# Replacements in a nanobody designed against rice ketol-acid reductoisomerase

The target is the N-terminal Rossmann domain of chloroplastic ketol-acid reductoisomerase from Oryza sativa subsp. japonica.

Target sequence: VRGGRNLFPLLPEAFKGIKQIGVIGWGSQGPAQAQNLRDSLAEAKSDIVVKIGLRKGSKSFDEARAAGFTEESGTLGDIWETVSGSDLVLLLISDAAQADNYEKIFSHMKPNSILGLSHGFLLGHLQSAGLDFPKNISVIAVCPKGMGPSVRRLYVQGKEINGAGINSSFAVHQDVDGRATDVALGWSVALGSPFTFAT

Starting nanobody, numbered sequentially along the chain: QVQLVQSGGGLVQAGGSLRLSCAASVRGFLFLDMGWYRQAPGKQRELVADIKHDDSTKYADSGKGRFTISRDNAKNTVYLQMNRLKPEDTAVYYCHARNILLPTDEAWGQGTQVTVSS

The predicted pose of the binder on its target:
């Protein structure tokens, strides 16, 4: 038995306590991850909201709207409101933007919410400065093993072919309430990963 | 890797009952297929019951109608309720878990002796 669409029924329990997932950024990974999450949660009949958070004035608002994320439906908004309203925050902005903004991002996160990263930049950045994440949040990583467009394309192909999709790796850095692994694996499943590897 | 800790074995008279417990010490319990196996002296290890991640269950004929497997996700624990025990149920019972998403994450519990006296 392997991961894939047959596991979407587990998503509501894997994401227990999550009412909103904030996807922060619309760059390389943001479009694919947001669309995959929305589609997977809809198939699982989950009410969890996927909301895109972008900086005021960003040209990416038009691209997010074209993908069906809108202010009117509560699925698109500014970055700070989105972070503050989310139970799972997927930080999919550039490395430079992460380095410039992590303090403000942390300050807007709800206690006991979960920070999700898609590669190790911020962890390494903080460690090199002798810093760590706030102790009142969980921190996980799920790293699809492909570029953003492939993550979306293979997800769509997986609707027709069992086992299609990009595999992911995952890690748990910090787990404040025992949910971190289930959320990381749920995130990987929702992206369409047939298998996930611990790192 | 998943790690499994078993409890609940022992000596019981024929016709009695025991409940075996298997607690998973690693997270990701929601994605585990789990089961109970047993091995009597001189015999091969055999399936007793399994419970999949979707809560579907399967029972070996030897315990069907007498044994019940269940899971408690809040406690990360799988149980085997064994009723109307017979001397032929005497064996070491092993809990097994396999993660359905993480292809190399599989474990066995340490084993617990069940002895049914006549």
């Amino acid at each position: 038995v392997r991961g894939g669409r047959n596991l979407f029924p587990l998503l509501p329990e894997a994401f227990k306590g999550i009412k909103q997932i904030g996807v922060i950024g619309w760059g390389s990974q943001g479009p694919a991850q947001a669309q995959n999450l929305r589609d997977s949660l809809a198939e699982a009949k989950s009410d969890i909201v996927v909301k895109i958070g972008l900086r005021k004035g960003s040209k990416s608002f038009d691209e997010a709207r074209a993908a069906g994320f809108t202010e009117e439906s509560g699925t698109l908004g500014d970055i700070w409101e989105t972070v503050s309203g989310s139970d799972l925050v997927l930080l999919l902005i550039s490395d430079a933007a992460q380095a410039d903004n992590y303090e403000k991002i942390f300050s807007h996160m709800k206690p006991n919410s979960i920070l999700g990263l898609s590669h190790g930049f911020l962890l390494g950045h903080l460690q090199s400065a002798g810093l760590d994440f706030p102790k009142n949040i969980s921190v996980i990583a799920v790293c699809p093993k492909g570029m953003g467009p492939s993550v979306r394309r293979l997800y769509v192909q997986g609707k027709e072919i069992n086992g299609a999709g990009i595999n992911s790796s995952f890690a748990v850095h910090q787990d404040v309430d025992g949910r971190a692994t289930d959320v990381a694996l749920g995130w990987s499943v929702a992206l369409g990963s047939p298998f996930t590897f611990a790192t | 890797q998943v790690q499994l800790v078993q409890s609940g074995g022992g000596l019981v008279q024929a016709g009695g009952s025991l409940r075996l417990s298997c607690a998973a010490s690693v997270r990701g319990f929601l994605f585990l297929d789990m089961g109970w196996y047993r091995q009597a002296p001189g015999k091969q290890r055999e399936l007793v019951a399994d419970i999949k991640h979707d809560d579907s269950t399967k029972y070996a004929d030897s315990g069907k109608g007498r044994f019940t497997i269940s899971r408690d996700n809040a406690k990360n624990t799988v149980y085997l309720q064994m009723n109307r025990l017979k001397p032929e149920d005497t064996a070491v019972y092993y809990c097994h878990a396999r993660n359905i998403l993480l292809p190399t994450d599989e474990a066995w519990g340490q084993g617990t002796q069940v002895t049914v006296s006549s």

All structures here, and all verdicts on whether binding rises, falls or holds, are computed rather than measured.

## Round 1: Arg27Leu

The binder's Arg27, in CDR1, rests against the target's Thr181. With Arg27Leu, the binder is predicted to bind more loosely than the starting design, which remains the baseline. No reliable pose emerges, but leucine lacks arginine's charge and reach, and either could matter.

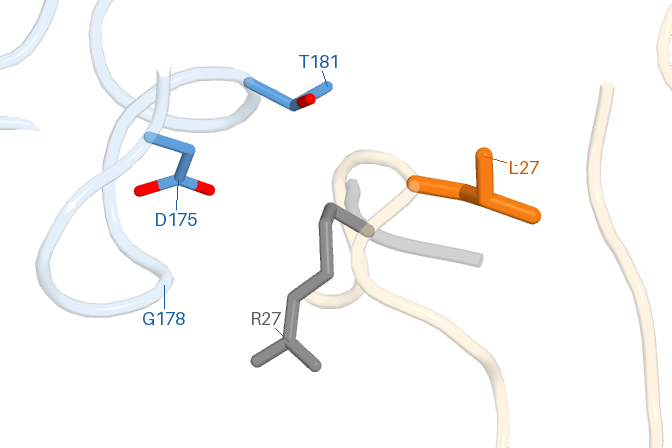
Arg27Leu beside target Asp175, Gly178 and Thr181, with the old side chain gray, the new one orange and target residues blue. The close-ups each come from a single predicted structure, whose polar contacts are dashed; the text goes by what most predictions agree on, which may be fewer bonds.

## Round 2: Arg27Lys

Arg27Lys puts another positive side chain at the position touching target Thr181. This binder is a weaker predicted hit than the baseline, and its placement is uncertain. Charge alone seems insufficient: arginine's broad guanidinium group may offer hydrogen bonds that lysine cannot.

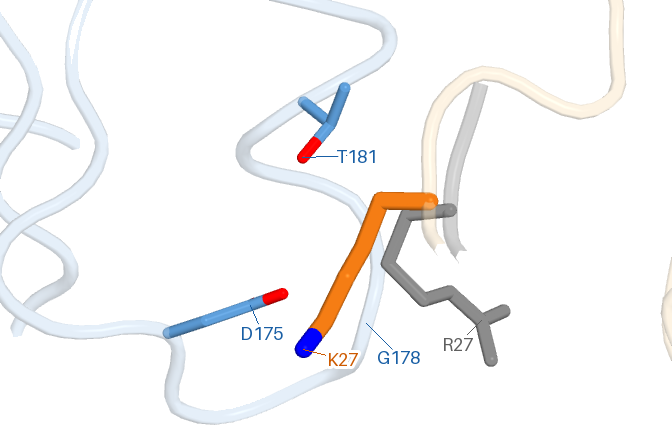
Arg27Lys with target Asp175, Gly178 and Thr181.

## Round 3: Arg27Gly/Leu30Tyr/Arg98Phe/Leu101Ile

In CDR1, Arg27 touches target Thr181, and Leu30 meets target Leu10, Glu13 and Ala14. In CDR3, Arg98 has no steady contact, while Leu101 sits against target Leu7, Leu185, Val189, Phe195 and Thr196, with a backbone-to-backbone hydrogen bond to Thr196.

The variant falls far short of the baseline in predicted binding and yields no trustworthy pose. Losing Arg27 plausibly contributes, but the four effects cannot be separated.

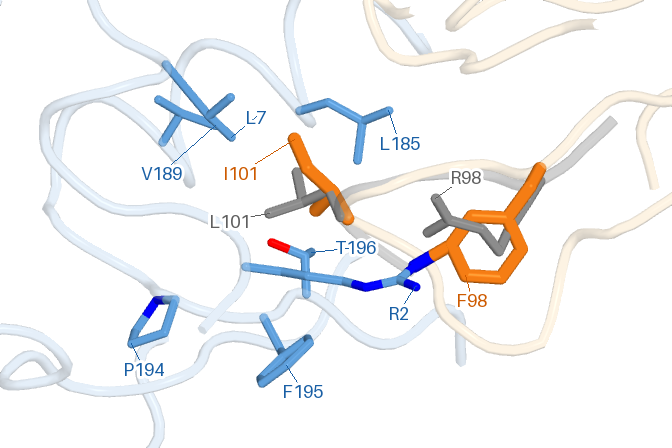
Leu101Ile and Arg98Phe with target residues including Arg2, Leu7, Val189 and Thr196.

## Round 4: Gly28Leu

Gly28, in CDR1, only grazes target Thr181, Asp182 and Leu185. Swapping in leucine is expected to leave a much weaker binder. The model cannot settle on a pose; a bulky side chain may crowd the target helix here or distort the loop.

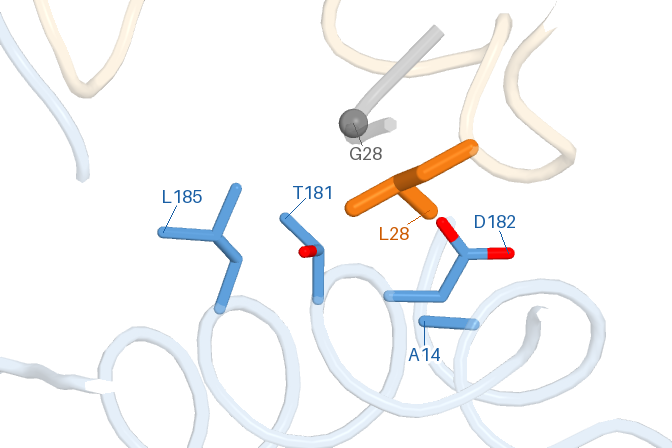
Gly28Leu with target Ala14, Thr181, Asp182 and Leu185.

## Round 5: Arg27Ser/Leu30Met/Phe31Thr/Asp33Asn

All four replacements fall in CDR1. Arg27 and Leu30 have their starting contacts, Phe31 lies against target Leu10, Ala14 and Leu185, and Asp33 has no consistent partner.

Predicted engagement is sharply reduced, with no dependable pose. Small, polar threonine would cover the hydrophobic patch poorly compared with phenylalanine, though the other replacements may share the blame.

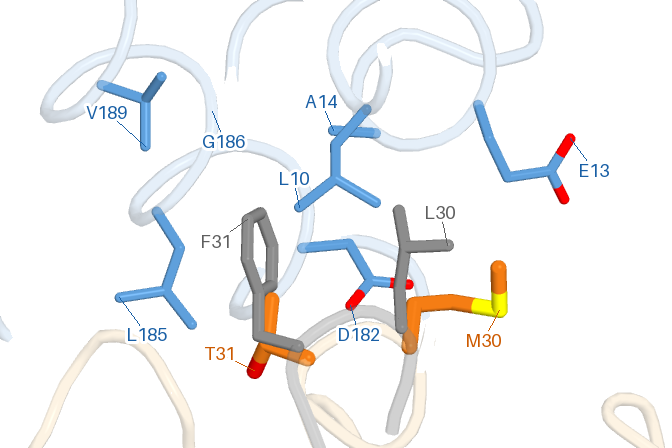
Phe31Thr and Leu30Met with target residues including Leu10, Glu13, Ala14 and Leu185.

## Round 6: Gly28Ser/Leu30Ile/Leu101Ile/Leu102Ile

Gly28 skims the target helix around Asp182, Leu30 meets the helix around Glu13, and Leu101 occupies the hydrophobic patch around target Val189. Its CDR3 neighbor Leu102 contacts target Phe170, Leu185, Thr196 and Phe197.

With these replacements the binder is predicted to bind more tightly, and it becomes the baseline. Ser28 keeps glycine's light contacts. Ile30 retains target Glu13 and Ala14 but exchanges Leu10 for Asp182. Ile101 touches target Leu7, Leu185 and Val189 and preserves the hydrogen bond, while Ile102 keeps only Phe170 and Leu185.

Added contact therefore does not explain the gain. Isoleucine branches close to the backbone and favors extended conformations, which might steady CDR3 against the target strand, but no single replacement can take the credit.

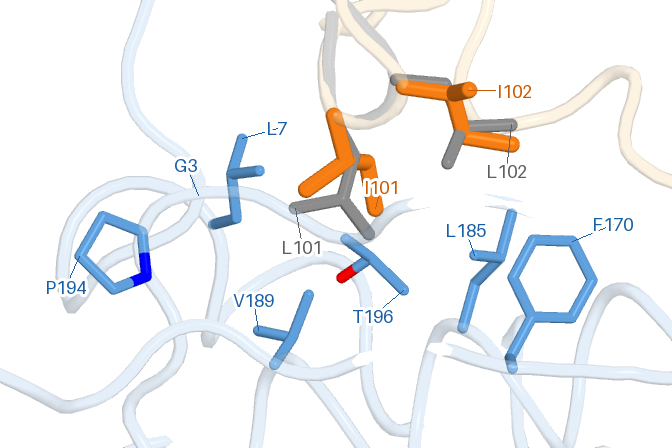
Leu101Ile and Leu102Ile with target residues including Leu7, Phe170, Leu185 and Thr196.

## Round 7: Met34Leu

Met34, at the end of CDR1, makes no steady contact with the target. The binder with Met34Leu is a stronger predicted hit and takes over as the baseline. Leu34 also has no steady target partner, so contacts leave the result unexplained. The less flexible side chain may support the loop from within the nanobody.

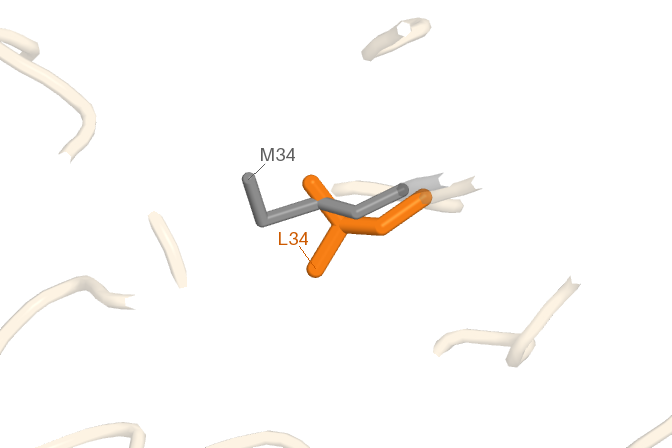
Met34Leu, with no target residue close enough to be drawn.

## Round 8: His53Phe

His53, in CDR2, leans on target Leu7 and Leu10. Carrying His53Phe, the binder roughly matches the baseline in predicted binding, so histidine stays. Phe53 touches the same leucines, suggesting that either flat ring serves and extra hydrophobicity adds little.

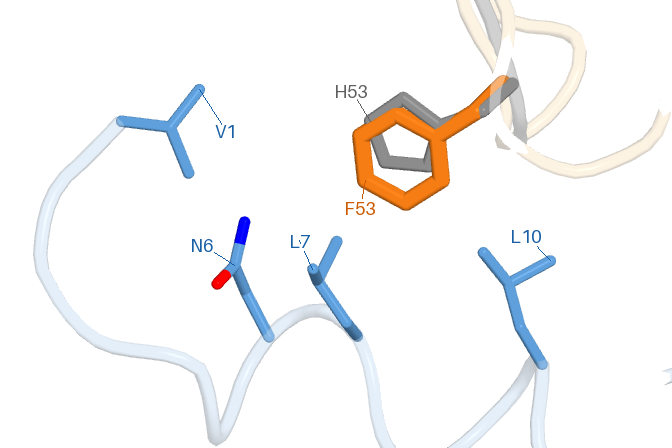
His53Phe with target Val1, Asn6, Leu7 and Leu10.

## Round 9: Phe31Ile

Phe31 bridges two target helices, touching Leu10 and Ala14 on one and Leu185 on the other. Swapping in isoleucine is expected to weaken binding greatly, and no convincing pose remains. Since both residues are hydrophobic, the ring's size and flat shape probably matter.

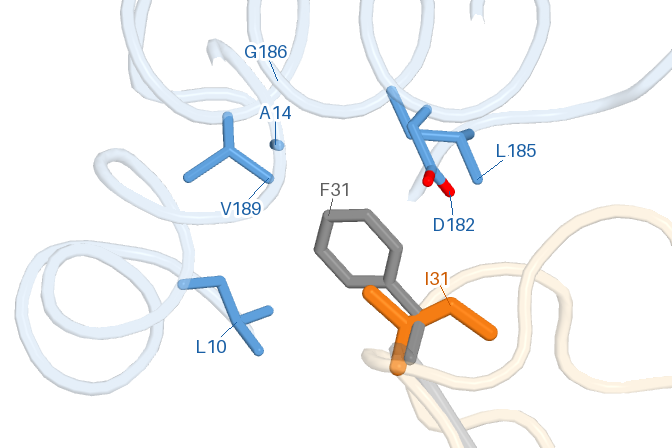
Phe31Ile with target residues including Leu10, Ala14, Leu185 and Val189.

## Round 10: Arg27His/Ser28Thr/Phe31Leu/Ile100Leu

In the current baseline, Arg27 and Ser28 only brush the target around Thr181 and Asp182. Phe31 bridges the helices, and Ile100, in CDR3, contacts target Val1 and Leu7.

Predicted engagement drops steeply, and the pose is unresolved. Losing Arg27 and the Phe31 ring fits the earlier setbacks, but none of these particular replacements is tested alone.

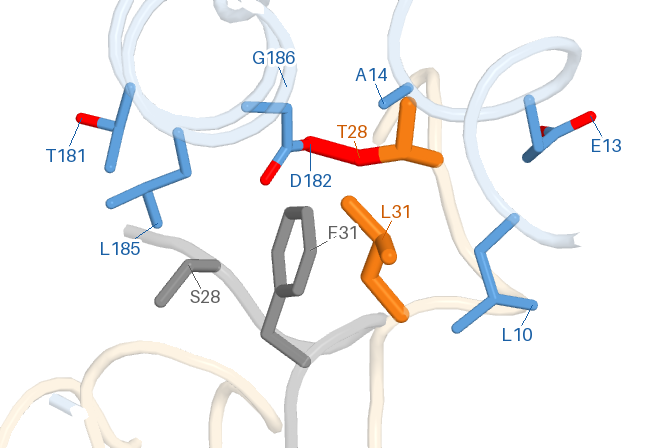
Phe31Leu and Ser28Thr with target residues including Leu10, Ala14, Asp182 and Leu185.

## Round 11: Ile101Leu

Ile101 now lies against target Leu185, Val189, Phe195 and Thr196. With leucine restored, the binder is predicted to bind about as well as the baseline, which keeps isoleucine.

Leu101 has the same partners and the same backbone hydrogen bond to target Thr196. The site apparently accepts either isomer, making Leu101Ile an unlikely main cause of the round 3 loss or the round 6 gain.

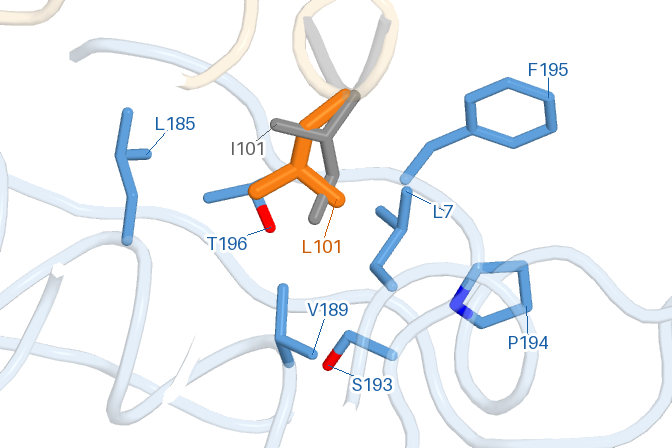
Ile101Leu with target residues including Leu185, Val189, Phe195 and Thr196.

## Round 12: Ile30Tyr/His53Ile/Ile101Asn/Pro103Tyr

Ile30 touches target Glu13, Ala14 and Asp182, His53 meets target Leu7 and Leu10, and Ile101 fills its hydrophobic patch. Pro103, in CDR3, rests on target Phe195 and Phe197.

This binder is a far weaker predicted hit, with no credible placement. Asparagine would put a polar amide among nonpolar side chains, and removing proline could loosen CDR3, though neither effect is isolated.

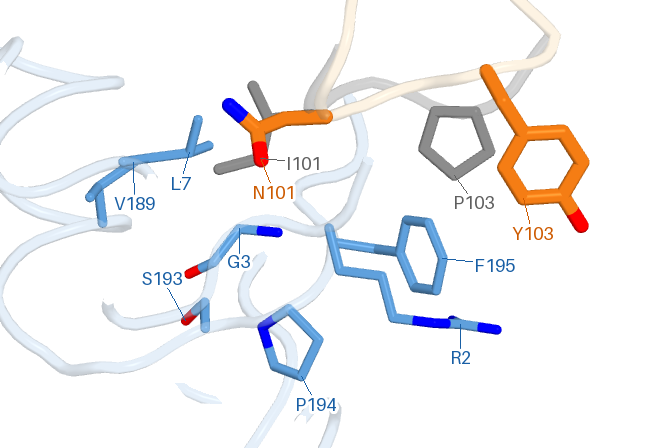
Ile101Asn and Pro103Tyr, laid onto the earlier design's pose, with target residues including Leu7, Val189 and Phe195.

## Round 13: Arg27Lys/Phe31Leu/Ile101Pro/Ile102Arg

Arg27 lightly touches target Thr181 and Asp182, and Phe31 spans the helices. Ile101 hydrogen-bonds to target Thr196, and Ile102 contacts target Phe170 and Leu185.

The variant badly underperforms the baseline in computed binding and has no secure pose. Proline lacks a backbone NH and could disrupt the pairing with Thr196, while arginine brings charge to a hydrophobic spot. The CDR1 replacements are also suspects.

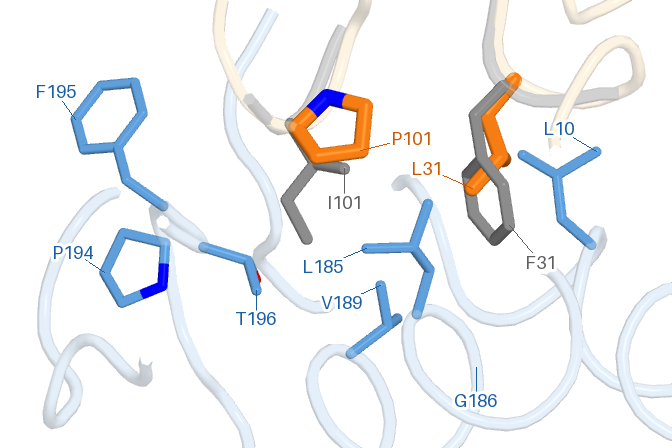
Ile101Pro and Phe31Leu, laid onto the earlier design's pose, with target residues including Leu10, Leu185, Val189 and Thr196.

## Round 14: Ile100Val

Ile100 contacts target Val1 and Leu7. Swapping in valine is expected to give a stronger binder, and this design becomes the baseline.

Val100 keeps only the Leu7 contact, while the binder's Phe31 gains one with target Val189. Trimming a methyl group may let the loops settle more snugly against the helices.

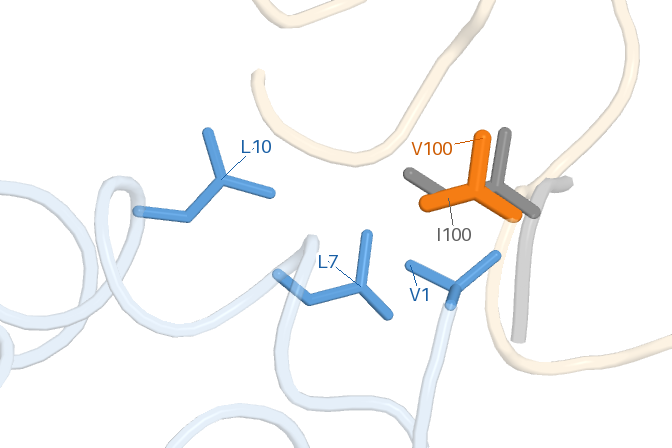
Ile100Val with target Val1, Leu7 and Leu10.

## Round 15: Arg27Leu/Ser28His/Ile30Tyr/His53Trp

In this baseline, Arg27 forms a salt bridge with target Asp175. Ser28 and Ile30 both lie near target Asp182, and His53 still meets target Leu7 and Leu10.

Predicted engagement is greatly reduced, and no clear pose is found. Leucine cannot form the salt bridge, and the three larger side chains may crowd the interface; their separate shares are unknown.

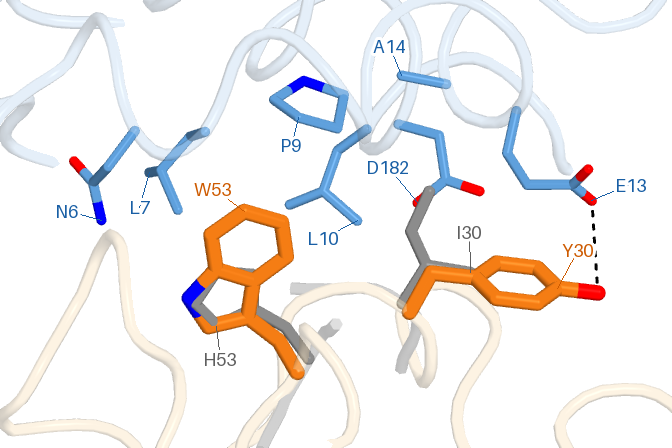
Ile30Tyr and His53Trp with target residues including Leu7, Leu10, Glu13 and Asp182.

## The resulting design

The best design comes from round 14 and carries Gly28Ser/Leu30Ile/Met34Leu/Ile100Val/Leu101Ile/Leu102Ile. Its predicted binding is far better than the start's, and its interface is modelled with confidence.

Final sequence: QVQLVQSGGGLVQAGGSLRLSCAASVRSFIFLDLGWYRQAPGKQRELVADIKHDDSTKYADSGKGRFTISRDNAKNTVYLQMNRLKPEDTAVYYCHARNVIIPTDEAWGQGTQVTVSS

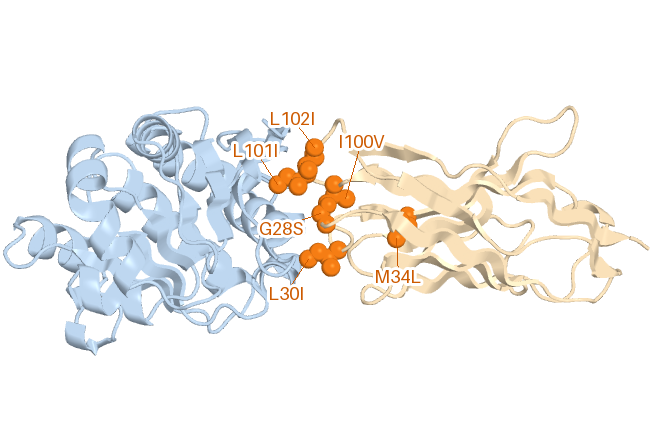
The whole final complex, with the target pale blue, the binder pale orange and side chains that differ from the start as orange spheres.

## What this target wants from a binder

The predictions favor hydrophobic coverage of the target's helical residues Leu7, Leu10, Ala14, Leu185 and Val189, and of the adjoining strands. Binder position 31 does best with phenylalanine, spanning the helices. Position 101 takes leucine or isoleucine, with its backbone bonded to target Thr196. Ile102 and Pro103 cover the target's strand phenylalanines, although neither position is varied alone.

Around this core, the predictions favor arginine at binder position 27, within reach of target Asp175, and a small residue at 28. They accept isoleucine at 30 and histidine or phenylalanine at 53, and prefer valine to isoleucine at 100. Away from the target, leucine is favored over methionine at 34.

The clearest things to avoid are replacing Arg27, even with lysine, adding bulk at 28 and removing the ring at 31. Tyrosine at 30 and polar residues or proline in place of the CDR3 isoleucines also look unfavorable, but that evidence comes only from combined replacements.